Binding a Streptomyces Anti-Sigma Factor Antagonist, Residue by Residue

The target was an anti-sigma factor antagonist from Streptomyces, possibly one domain of it. Proteins of this family help switch on genes by binding the anti-sigma factors that hold sigma factors back. The binder was a 64-residue, three-helix minibinder. Each mutant was compared with the reference, meaning the best design up to that point.

Target sequence: MTELITGIRRIRNGTILAVRGELDFHSAELFHRTLRELTHNPGEVLVIDLDGLEFCDSSGITGFITARHRAVDAGARVALVNVPAHTARVLSIMGLDGILPAHPTVEAALDDGVRPTGTTGA

Starting binder sequence: SLALYKEVLEEVREVVKEPNEESTMKLAVDYVAYKTGAMTKERLIENLRKIVDDEQVEAFKELI

Backbone model:
């Protein structure tokens, strides 16, 4: 069992929330406490960096939706980076990739979090 | 994809006696994760115990 490890780092126009280990029903409360520590300002971005995320279930995905809701309510946006392939597939099947846009890097998320390549139709 | 999501929701609704929107969504996500190989059967069953009662867990185990 891999413990959930979170880290918060402020940057010029937002926050990077690093998430490592297992995010599941057991660790979800810790994740939500971490979300409550975040401060969002209008025009900023919350980047959720999933490099090192080993497991994610419905509790984890619900947590990302909560993070988005809180950011959007404050006038900020959310972006995911370094999403493991198995999690990205679940998000796609559930139709959540439009509201939790994923990018290959933090730099890409900071430039534009709106339109990942695989989501634009003709 | 969308078809798989709708199929999963229908199967969850057949098992869950008193569904609510949040519980149904959580089960659907976990079931999709199981169907796609992101989650083991044992982990799915563990999560079910957090969402539904023991009778519903046993009914769901018969489905999968």
């Amino acid at each position: 069992m891999t413990e959930l490890i979170t880290g918060i780092r402020r940057i010029r126009n937002g926050t990077i929330l690093a998430v490592r280990g297992e995010l599941d029903f057991h660790s979800a409360e810790l994740f939500h406490r971490t979300l409550r520590e975040l401060t969002h300002n209008p025009g900023e971005v919350l980047v959720i960096d999933l490099d090192g995320l080993e497991f994610c279930d419905s509790s984890g995905i619900t947590g990302f939706i909560t993070a988005r809701h809180r950011a959007v309510d404050a006038g900020a946006r959310v972006a995911l980076v370094n999403v493991p392939a198995h999690t990205a597939r679940v998000l796609s099947i559930m139709g959540l990739d439009g509201i939790l846009p994923a990018h290959p890097t933090v730099e890409a998320a900071l430039d534009d979090g709106v339109r990942p390549t695989g989501t634009t139709g003709a | 994809s969308l078809a798989l999501y709708k199929e999963v929701l229908e199967e969850v609704r057949e098992v869950v006696k008193e569904p609510n929107e949040e519980s149904t969504m959580k089960l659907a996500v976990d079931y999709v994760a199981y169907k796609t190989g992101a989650m083991t059967k044992e982990r799915l069953i563990e999560n079910l115990r957090k969402i539904v009662d023991d009778e519903q867990v046993e009914a769901f185990k018969e489905l999968i």

Every structure and every change in binding described here was computed by a prediction model, and none was measured.

The site on the target combined two helices and nearby loops. One helix offered Ser58, Ser59, Ile61 and Thr62; the other offered His86, Arg89, Val90, Ile93 and Met94. The loops added acidic Glu22, Asp24 and Asp57, along with Phe25, His26 and Phe55. In the starting model, the binder's helix 1 and helix 2 covered the greasy Ile93 and Met94, helix 2 also met Ser58, and helix 3 faced the acidic and aromatic loops.

Mutant 1 carried Asn47Phe, on the binder's helix 3. It was predicted to bind worse, so the reference stayed unchanged. Asn47 had touched the target's Phe25 and hydrogen-bonded to Asp57. Phe47 kept the first contact but not the second, and binder residues Leu4, Tyr5 and Val32 each lost a greasy contact. A likely reason is that phenylalanine's side chain cannot hydrogen-bond to Asp57.

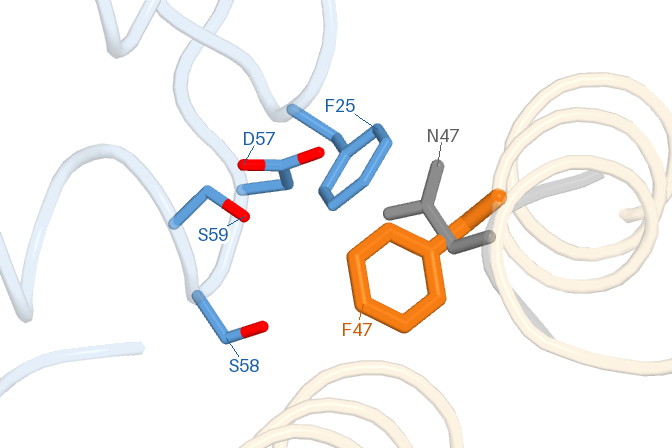
Asn47Phe beside the target's Phe25, Asp57, Ser58 and Ser59, with the old side chain in gray, the new one in orange and the target in blue. The close-ups each come from a single predicted structure, whose polar contacts are dashed; a bond that most other predictions lack is treated as absent in the text.

Mutant 2 carried Arg43Met, also on helix 3. Predicted affinity decreased, and the substitution was dropped. Arg43 had formed salt bridges with the target's Glu22 and Asp24 and lain against Phe55. Met43 could not be placed with confidence. Methionine has no charge to offer the two acids, which probably accounts for the loss.

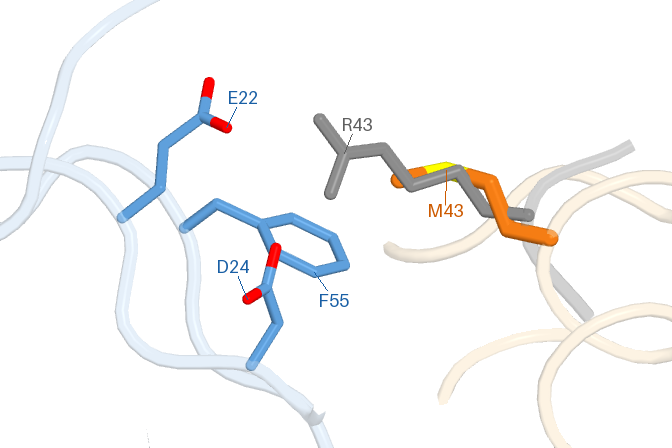
Arg43Met near the target's Glu22, Asp24 and Phe55.

Mutant 3 carried Ile51Leu, further along helix 3. The model gave it a large predicted gain, and it became the new reference. Neither side chain had a steady contact with the target, so contacts at position 51 do not explain the result. Elsewhere, the binder's Met25 came to rest on Leu96 and the backbone of Lys26 gained a hydrogen bond to Ser58. A small shift in how the helices sat is possible, but this is only a guess.

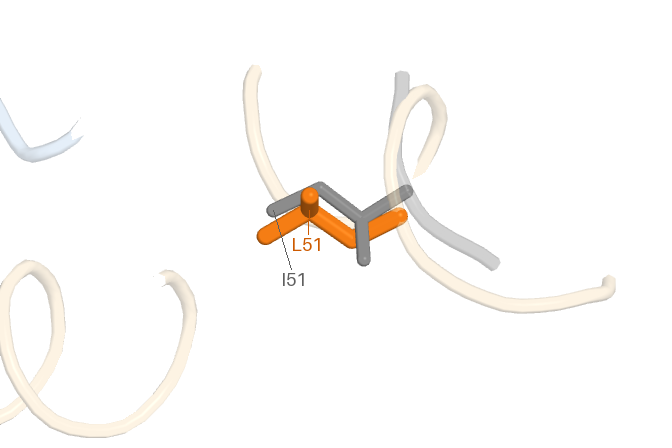
Ile51Leu on helix 3, with no target residue close enough to be drawn.

Mutant 4 combined Tyr5Arg on helix 1 with Lys26Pro on helix 2. It was predicted to bind better, and both substitutions were carried forward. Tyr5 had touched the target's Met94; Arg5 reached both Ile93 and Met94. Position 26 went the other way: Lys26 had met Ser58 and Ser59 and made a backbone hydrogen bond to Ser58, while Pro26 kept only a marginal contact with Ser58. The wider reach of Arg5 may have helped, but the pair was never separated.

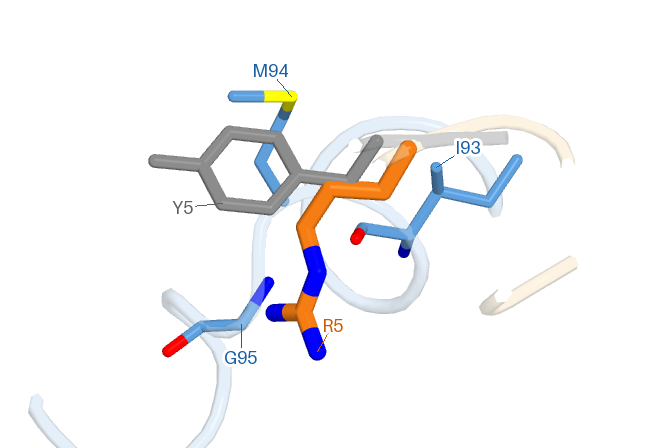
Tyr5Arg against the target's Ile93, Met94 and Gly95.

Mutant 5 combined Leu4Arg on helix 1 with Met39His in the loop before helix 3. The modelled interaction became far weaker, and the reference stood. Arg4 still touched the target's Ile93, as Leu4 had. His39 kept Phe55 and Asp57 and even added a hydrogen bond to the backbone of Cys56. The one loss was the contact between the binder's Arg5 and Ile93, which seems too little to explain so large a drop. Neither substitution can be singled out.

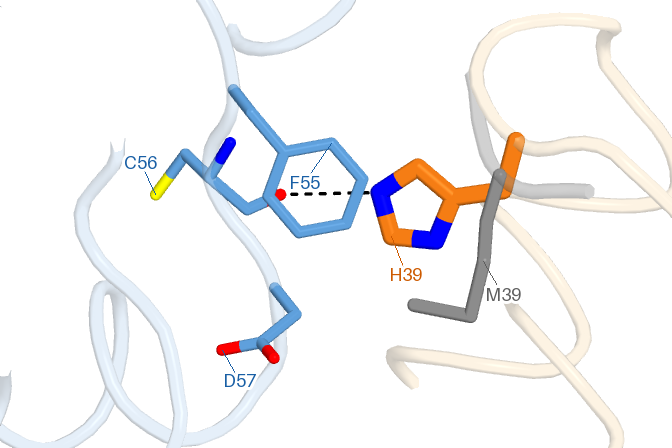
Met39His near the target's Phe55, Cys56 and Asp57.

Mutant 6 combined Ala38Leu, in the same loop, with Lys50Tyr on helix 3. Predicted affinity was essentially unchanged, and the reference was kept. Leu38 settled on the target's His86, where Ala38 had made only slight contact, and Tyr50 lay on Phe25 just as Lys50 had. Pro26 gained a backbone hydrogen bond to Ser58, but Val32 lost Val90 and Met39 lost Phe55 and Asp57. Gains and losses may simply have cancelled.

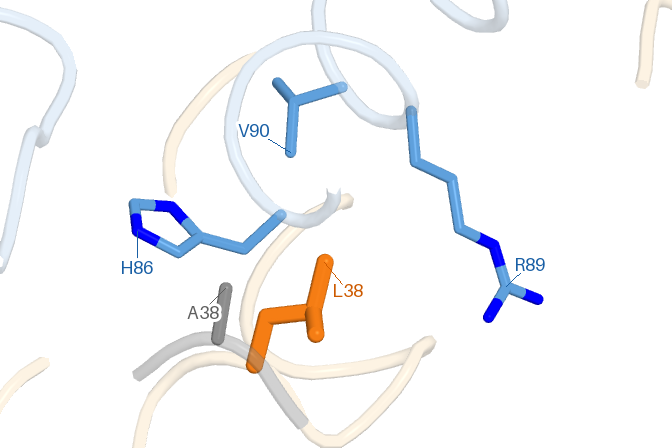
Ala38Leu near the target's His86, Arg89 and Val90.

Mutant 7 combined Ser1Asp, at the start of the chain, with Lys50Arg on helix 3. By the model, it was about as likely to bind as the reference, which was retained. Asp1 added a salt bridge to the target's Arg89 while keeping the contact with Ile93, and Arg50 still covered Phe25. The new salt bridge brought no visible benefit, perhaps because a charge pair at the surface also has to give up water.

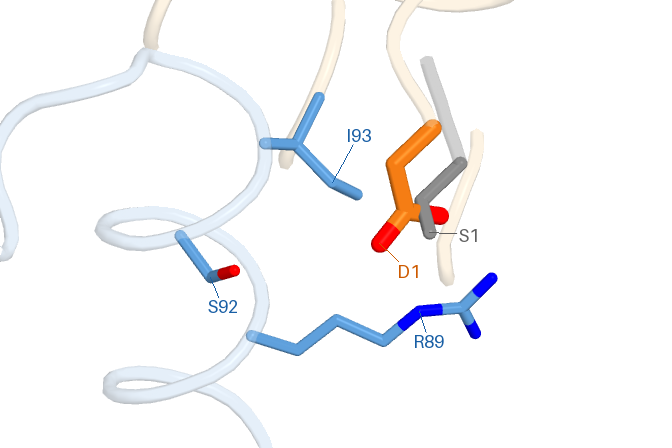
Ser1Asp near the target's Arg89, Ser92 and Ile93.

Mutant 8 combined Glu46Arg and Asn47Glu, neighbors on helix 3. A large predicted loss followed, and neither was kept. Glu46 had hydrogen-bonded to the target's His26; Arg46 lay on Phe25 instead. Glu47 still touched Phe25 but lost the hydrogen bond to Asp57 and set a negative charge near that acid. Leu51 also lost its contact with Phe25. Repulsion between Glu47 and Asp57 is a plausible contributor, though the two changes came together.

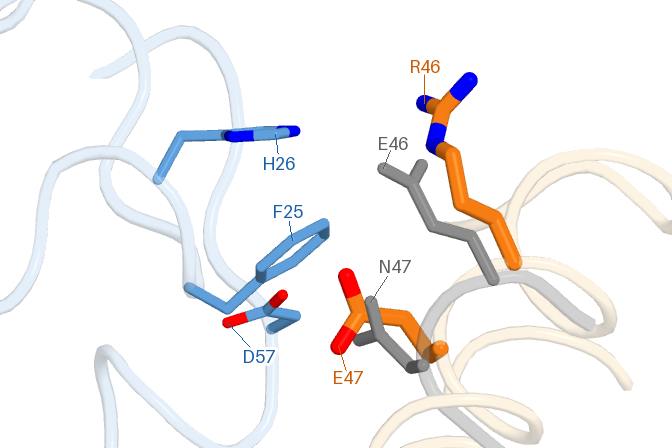
Glu46Arg and Asn47Glu near the target's Phe25, His26 and Asp57.

Mutant 9 carried Glu46Gly alone. Predicted binding barely differed from the reference, which stayed in place. Glycine has no side chain, so the hydrogen bond to the target's His26 disappeared and nothing steady replaced it. That bond therefore seems to contribute little in the model.

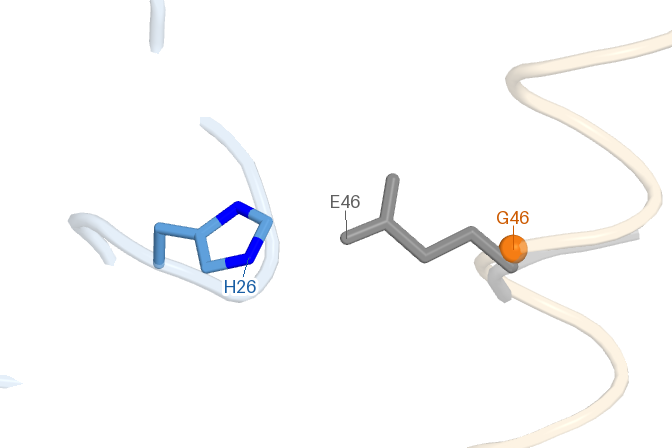
Glu46Gly near the target's His26.

Mutant 10 carried Asp30Ser, in the middle of helix 2. It was predicted to bind far worse, and was rejected. Asp30 had hydrogen-bonded to both the side chain and the backbone of the target's Ser58, despite lying near the like-charged Asp57. Ser30 had no reliable placement. Serine can hydrogen-bond too, but it is shorter and uncharged, and may not replace what the aspartate did.

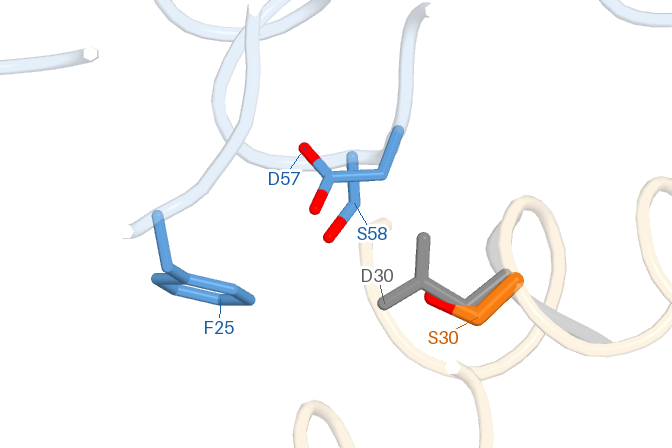
Asp30Ser near the target's Phe25, Asp57 and Ser58, with the mutant laid onto the earlier design's pose.

Mutant 11 combined Asp30Tyr with Thr36Asp, both on helix 2. Predicted affinity fell sharply, and the reference was unchanged. Thr36 had rested on the target's Arg89, and Asp30 had held Ser58 as before; the model placed neither replacement confidently. Tyrosine is much bulkier than aspartate and lacks its charge, which could explain trouble at position 30, but the share due to Thr36Asp is unknown.

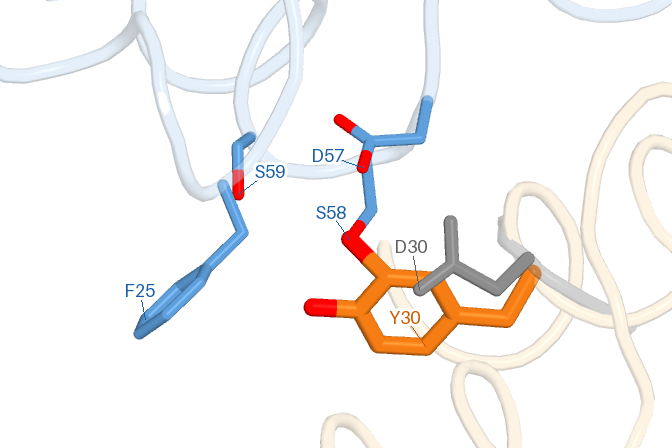
Asp30Tyr near the target's Phe25, Asp57, Ser58 and Ser59.

Mutant 12 combined Ala38Leu, seen earlier in other company, with Leu51Gln on helix 3. The model saw no real change, so the reference remained. Leu38 again lay on the target's His86, and Gln51 kept the contact with Phe25 that Leu51 had made in the reference. Met39 lost Phe55. The preserved contact with Phe25 may be why a polar side chain was tolerated at position 51.

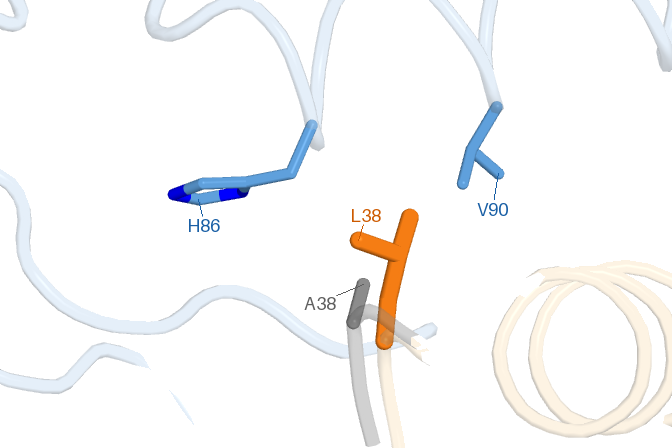
Ala38Leu near the target's His86 and Val90.

Mutant 13 carried Lys50His on helix 3. Predicted affinity held level, and the substitution was not adopted. His50 lay on the target's Phe25, as Lys50 had. Phe25 offers a broad aromatic surface, which probably accepts several kinds of side chain here.

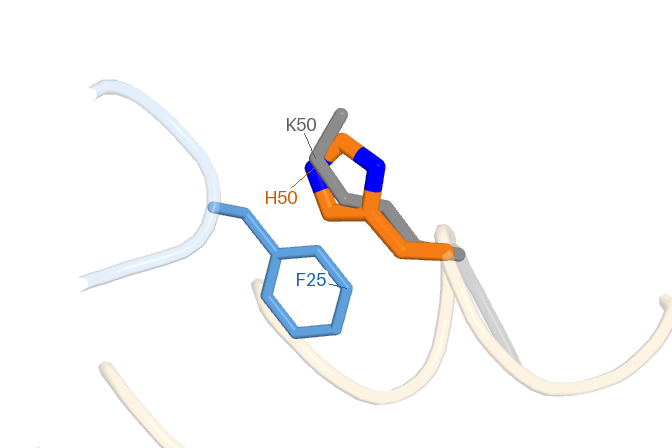
Lys50His against the target's Phe25.

Mutant 14 carried Asp30Leu on helix 2. It was far less likely to bind, by the model, and the reference was retained. The hydrogen bonds from Asp30 to the target's Ser58 were gone, and Leu30 had no dependable position. Leucine is similar in size to aspartate but has no polar group to bond with Ser58, so lost polarity is the likely reason.

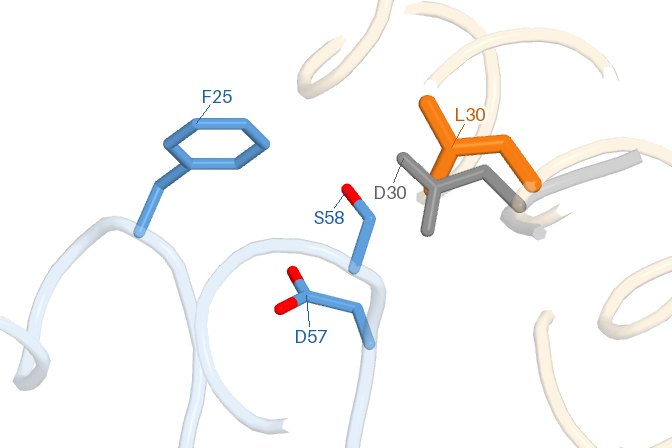
Asp30Leu near the target's Phe25, Asp57 and Ser58, with the mutant laid onto the earlier design's pose.

Mutant 15 carried Pro26Met on helix 2. The modelled interaction grew stronger, and this mutant became the reference. Pro26 had made only marginal contact with the target's Ser58. Met26 covered Phe25, Ser58 and Ser59, and its backbone hydrogen-bonded to Ser58. A longer, greasy side chain suits the aromatic Phe25, which probably contributed to the gain.

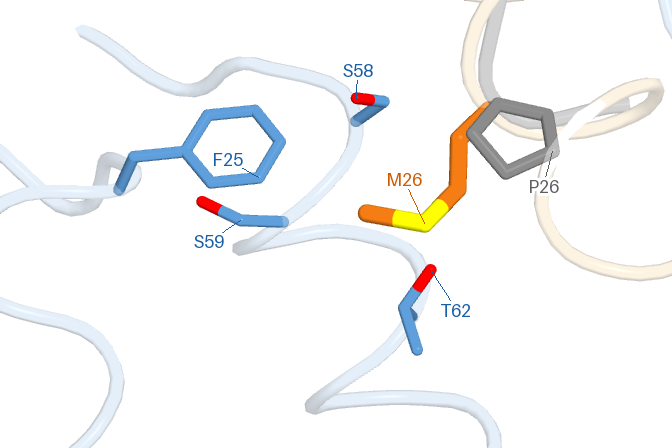
Pro26Met near the target's Phe25, Ser58, Ser59 and Thr62.

Mutant 16 carried Arg43Tyr on helix 3. A predicted loss followed, and Arg43 was kept. Tyr43 held on to the target's Phe55 and added Asp57, but the salt bridges to Glu22 and Asp24 were gone. As with methionine at this position, the missing positive charge is the simplest explanation.

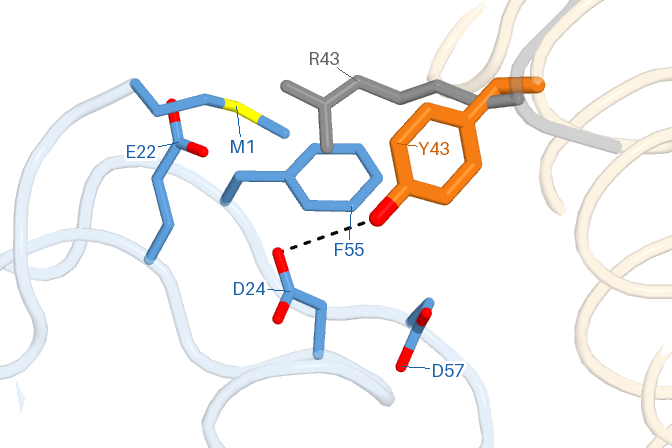
Arg43Tyr near the target's Met1, Glu22, Asp24, Phe55 and Asp57.

Mutant 17 carried Val29Ile on helix 2. Predicted binding stayed about level, and the reference did not change. Val29 had touched the target's Ser58 and Met94; Ile29 kept both and added Ile61. The two side chains are alike in shape and greasiness, so a small effect is unsurprising.

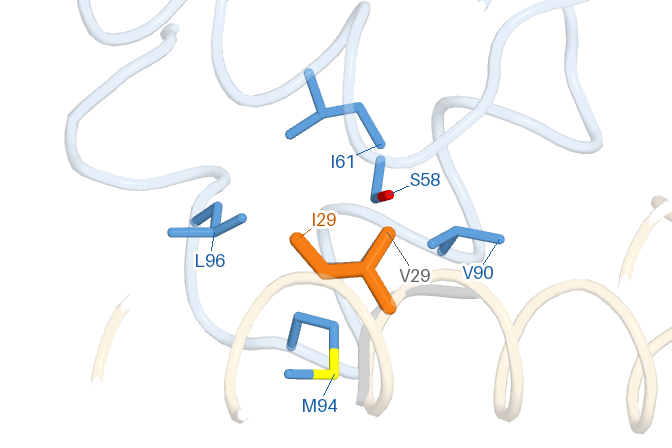
Val29Ile near the target's Ser58, Ile61, Val90, Met94 and Leu96.

Mutant 18 carried Glu22Leu at the binder's own position 22, on helix 2. The model rated it on a par with the reference, and it was not adopted. Both side chains only grazed the target's Thr62. A residue at the rim of the interface has little to gain or lose, even when a charge becomes a greasy group.

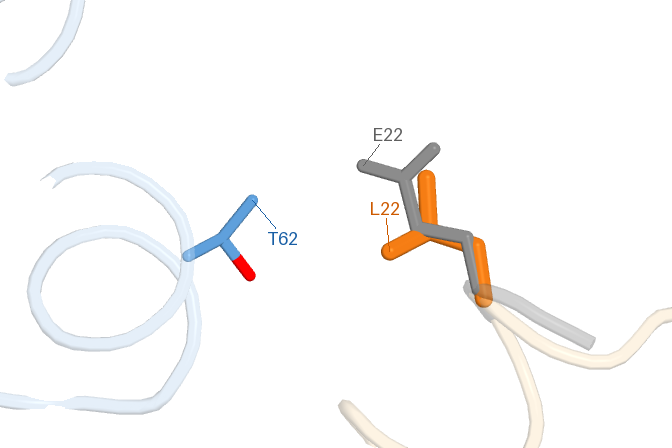
Binder substitution Glu22Leu near the target's Thr62.

Mutant 19 combined Met26Tyr on helix 2 with Asn47Tyr on helix 3. Predicted affinity dropped by a large margin, and both were rejected. Tyr26 gave up Phe25, Ser58, Ser59 and the backbone hydrogen bond, touching only the target's Thr62. Tyr47 kept Phe25 but exchanged its hydrogen bond to Asp57 for one to Ser58. Ala28 and Leu51 lost contacts as well. Two bulky rings may have disturbed the fit, though their effects cannot be separated.

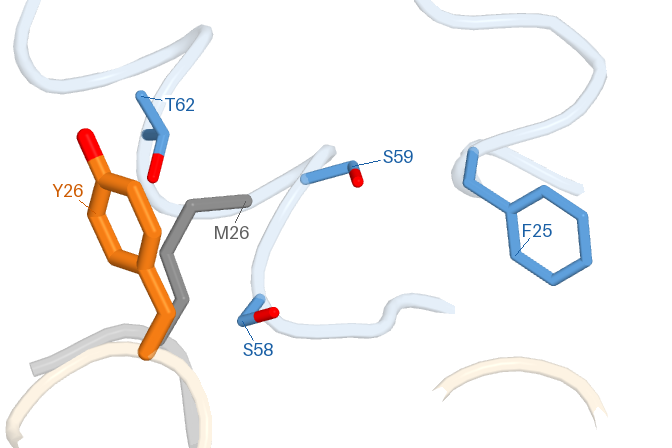
Met26Tyr near the target's Phe25, Ser58, Ser59 and Thr62.

The best design overall was therefore mutant 15, which differed from the start by Tyr5Arg, Lys26Met and Ile51Leu. Its predicted affinity was far better than that of the starting design, and its interface was modelled with confidence.

Final binder sequence: SLALRKEVLEEVREVVKEPNEESTMMLAVDYVAYKTGAMTKERLIENLRKLVDDEQVEAFKELI

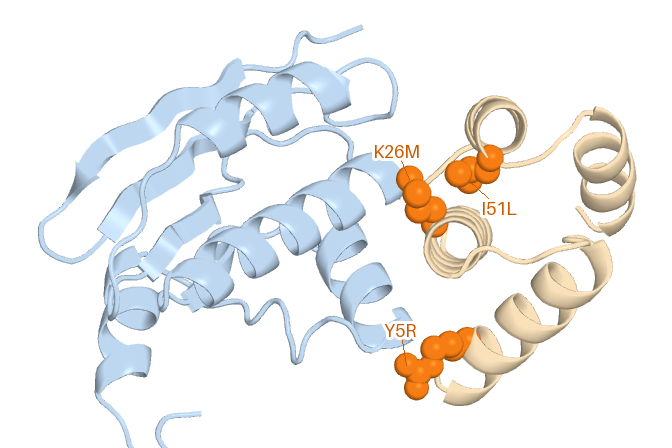
The final complex, with the target in pale blue, the binder in pale orange and the side chains that differ from the start as orange spheres.

What this target wants from a binder

The predictions favored an aspartate at position 30 above all. It hydrogen-bonded to the target's Ser58, and serine, leucine and, alongside a second change, tyrosine were all far worse. Its closeness to Asp57 shows that a like charge nearby need not rule out a useful residue.

At position 43, they favored a positive charge facing Glu22 and Asp24, since neither methionine nor tyrosine made up for arginine. At position 47, they favored asparagine, which touched Phe25 and hydrogen-bonded to Asp57. Phenylalanine alone was worse; glutamate and tyrosine appeared in much worse mutants, but only with other changes.

Position 26 favored a long, greasy methionine over proline, while tyrosine there remains in doubt because it was paired. Arginine at position 5 came in with a gain, but its own share is unknown. Leucine at 51 clearly beat isoleucine, for reasons the contacts do not show, and glutamine passed there when paired with Ala38Leu.

Other positions looked forgiving. Position 50 accepted several side chains that could lie on Phe25, position 29 accepted valine or isoleucine, and positions 22 and 46 could change without much effect. The main things to avoid were losing Asp30, removing the positive charge at 43 and giving up the hydrogen bond from 47 to Asp57. More contacts alone did not ensure a better prediction: the added salt bridge from position 1 came with no gain.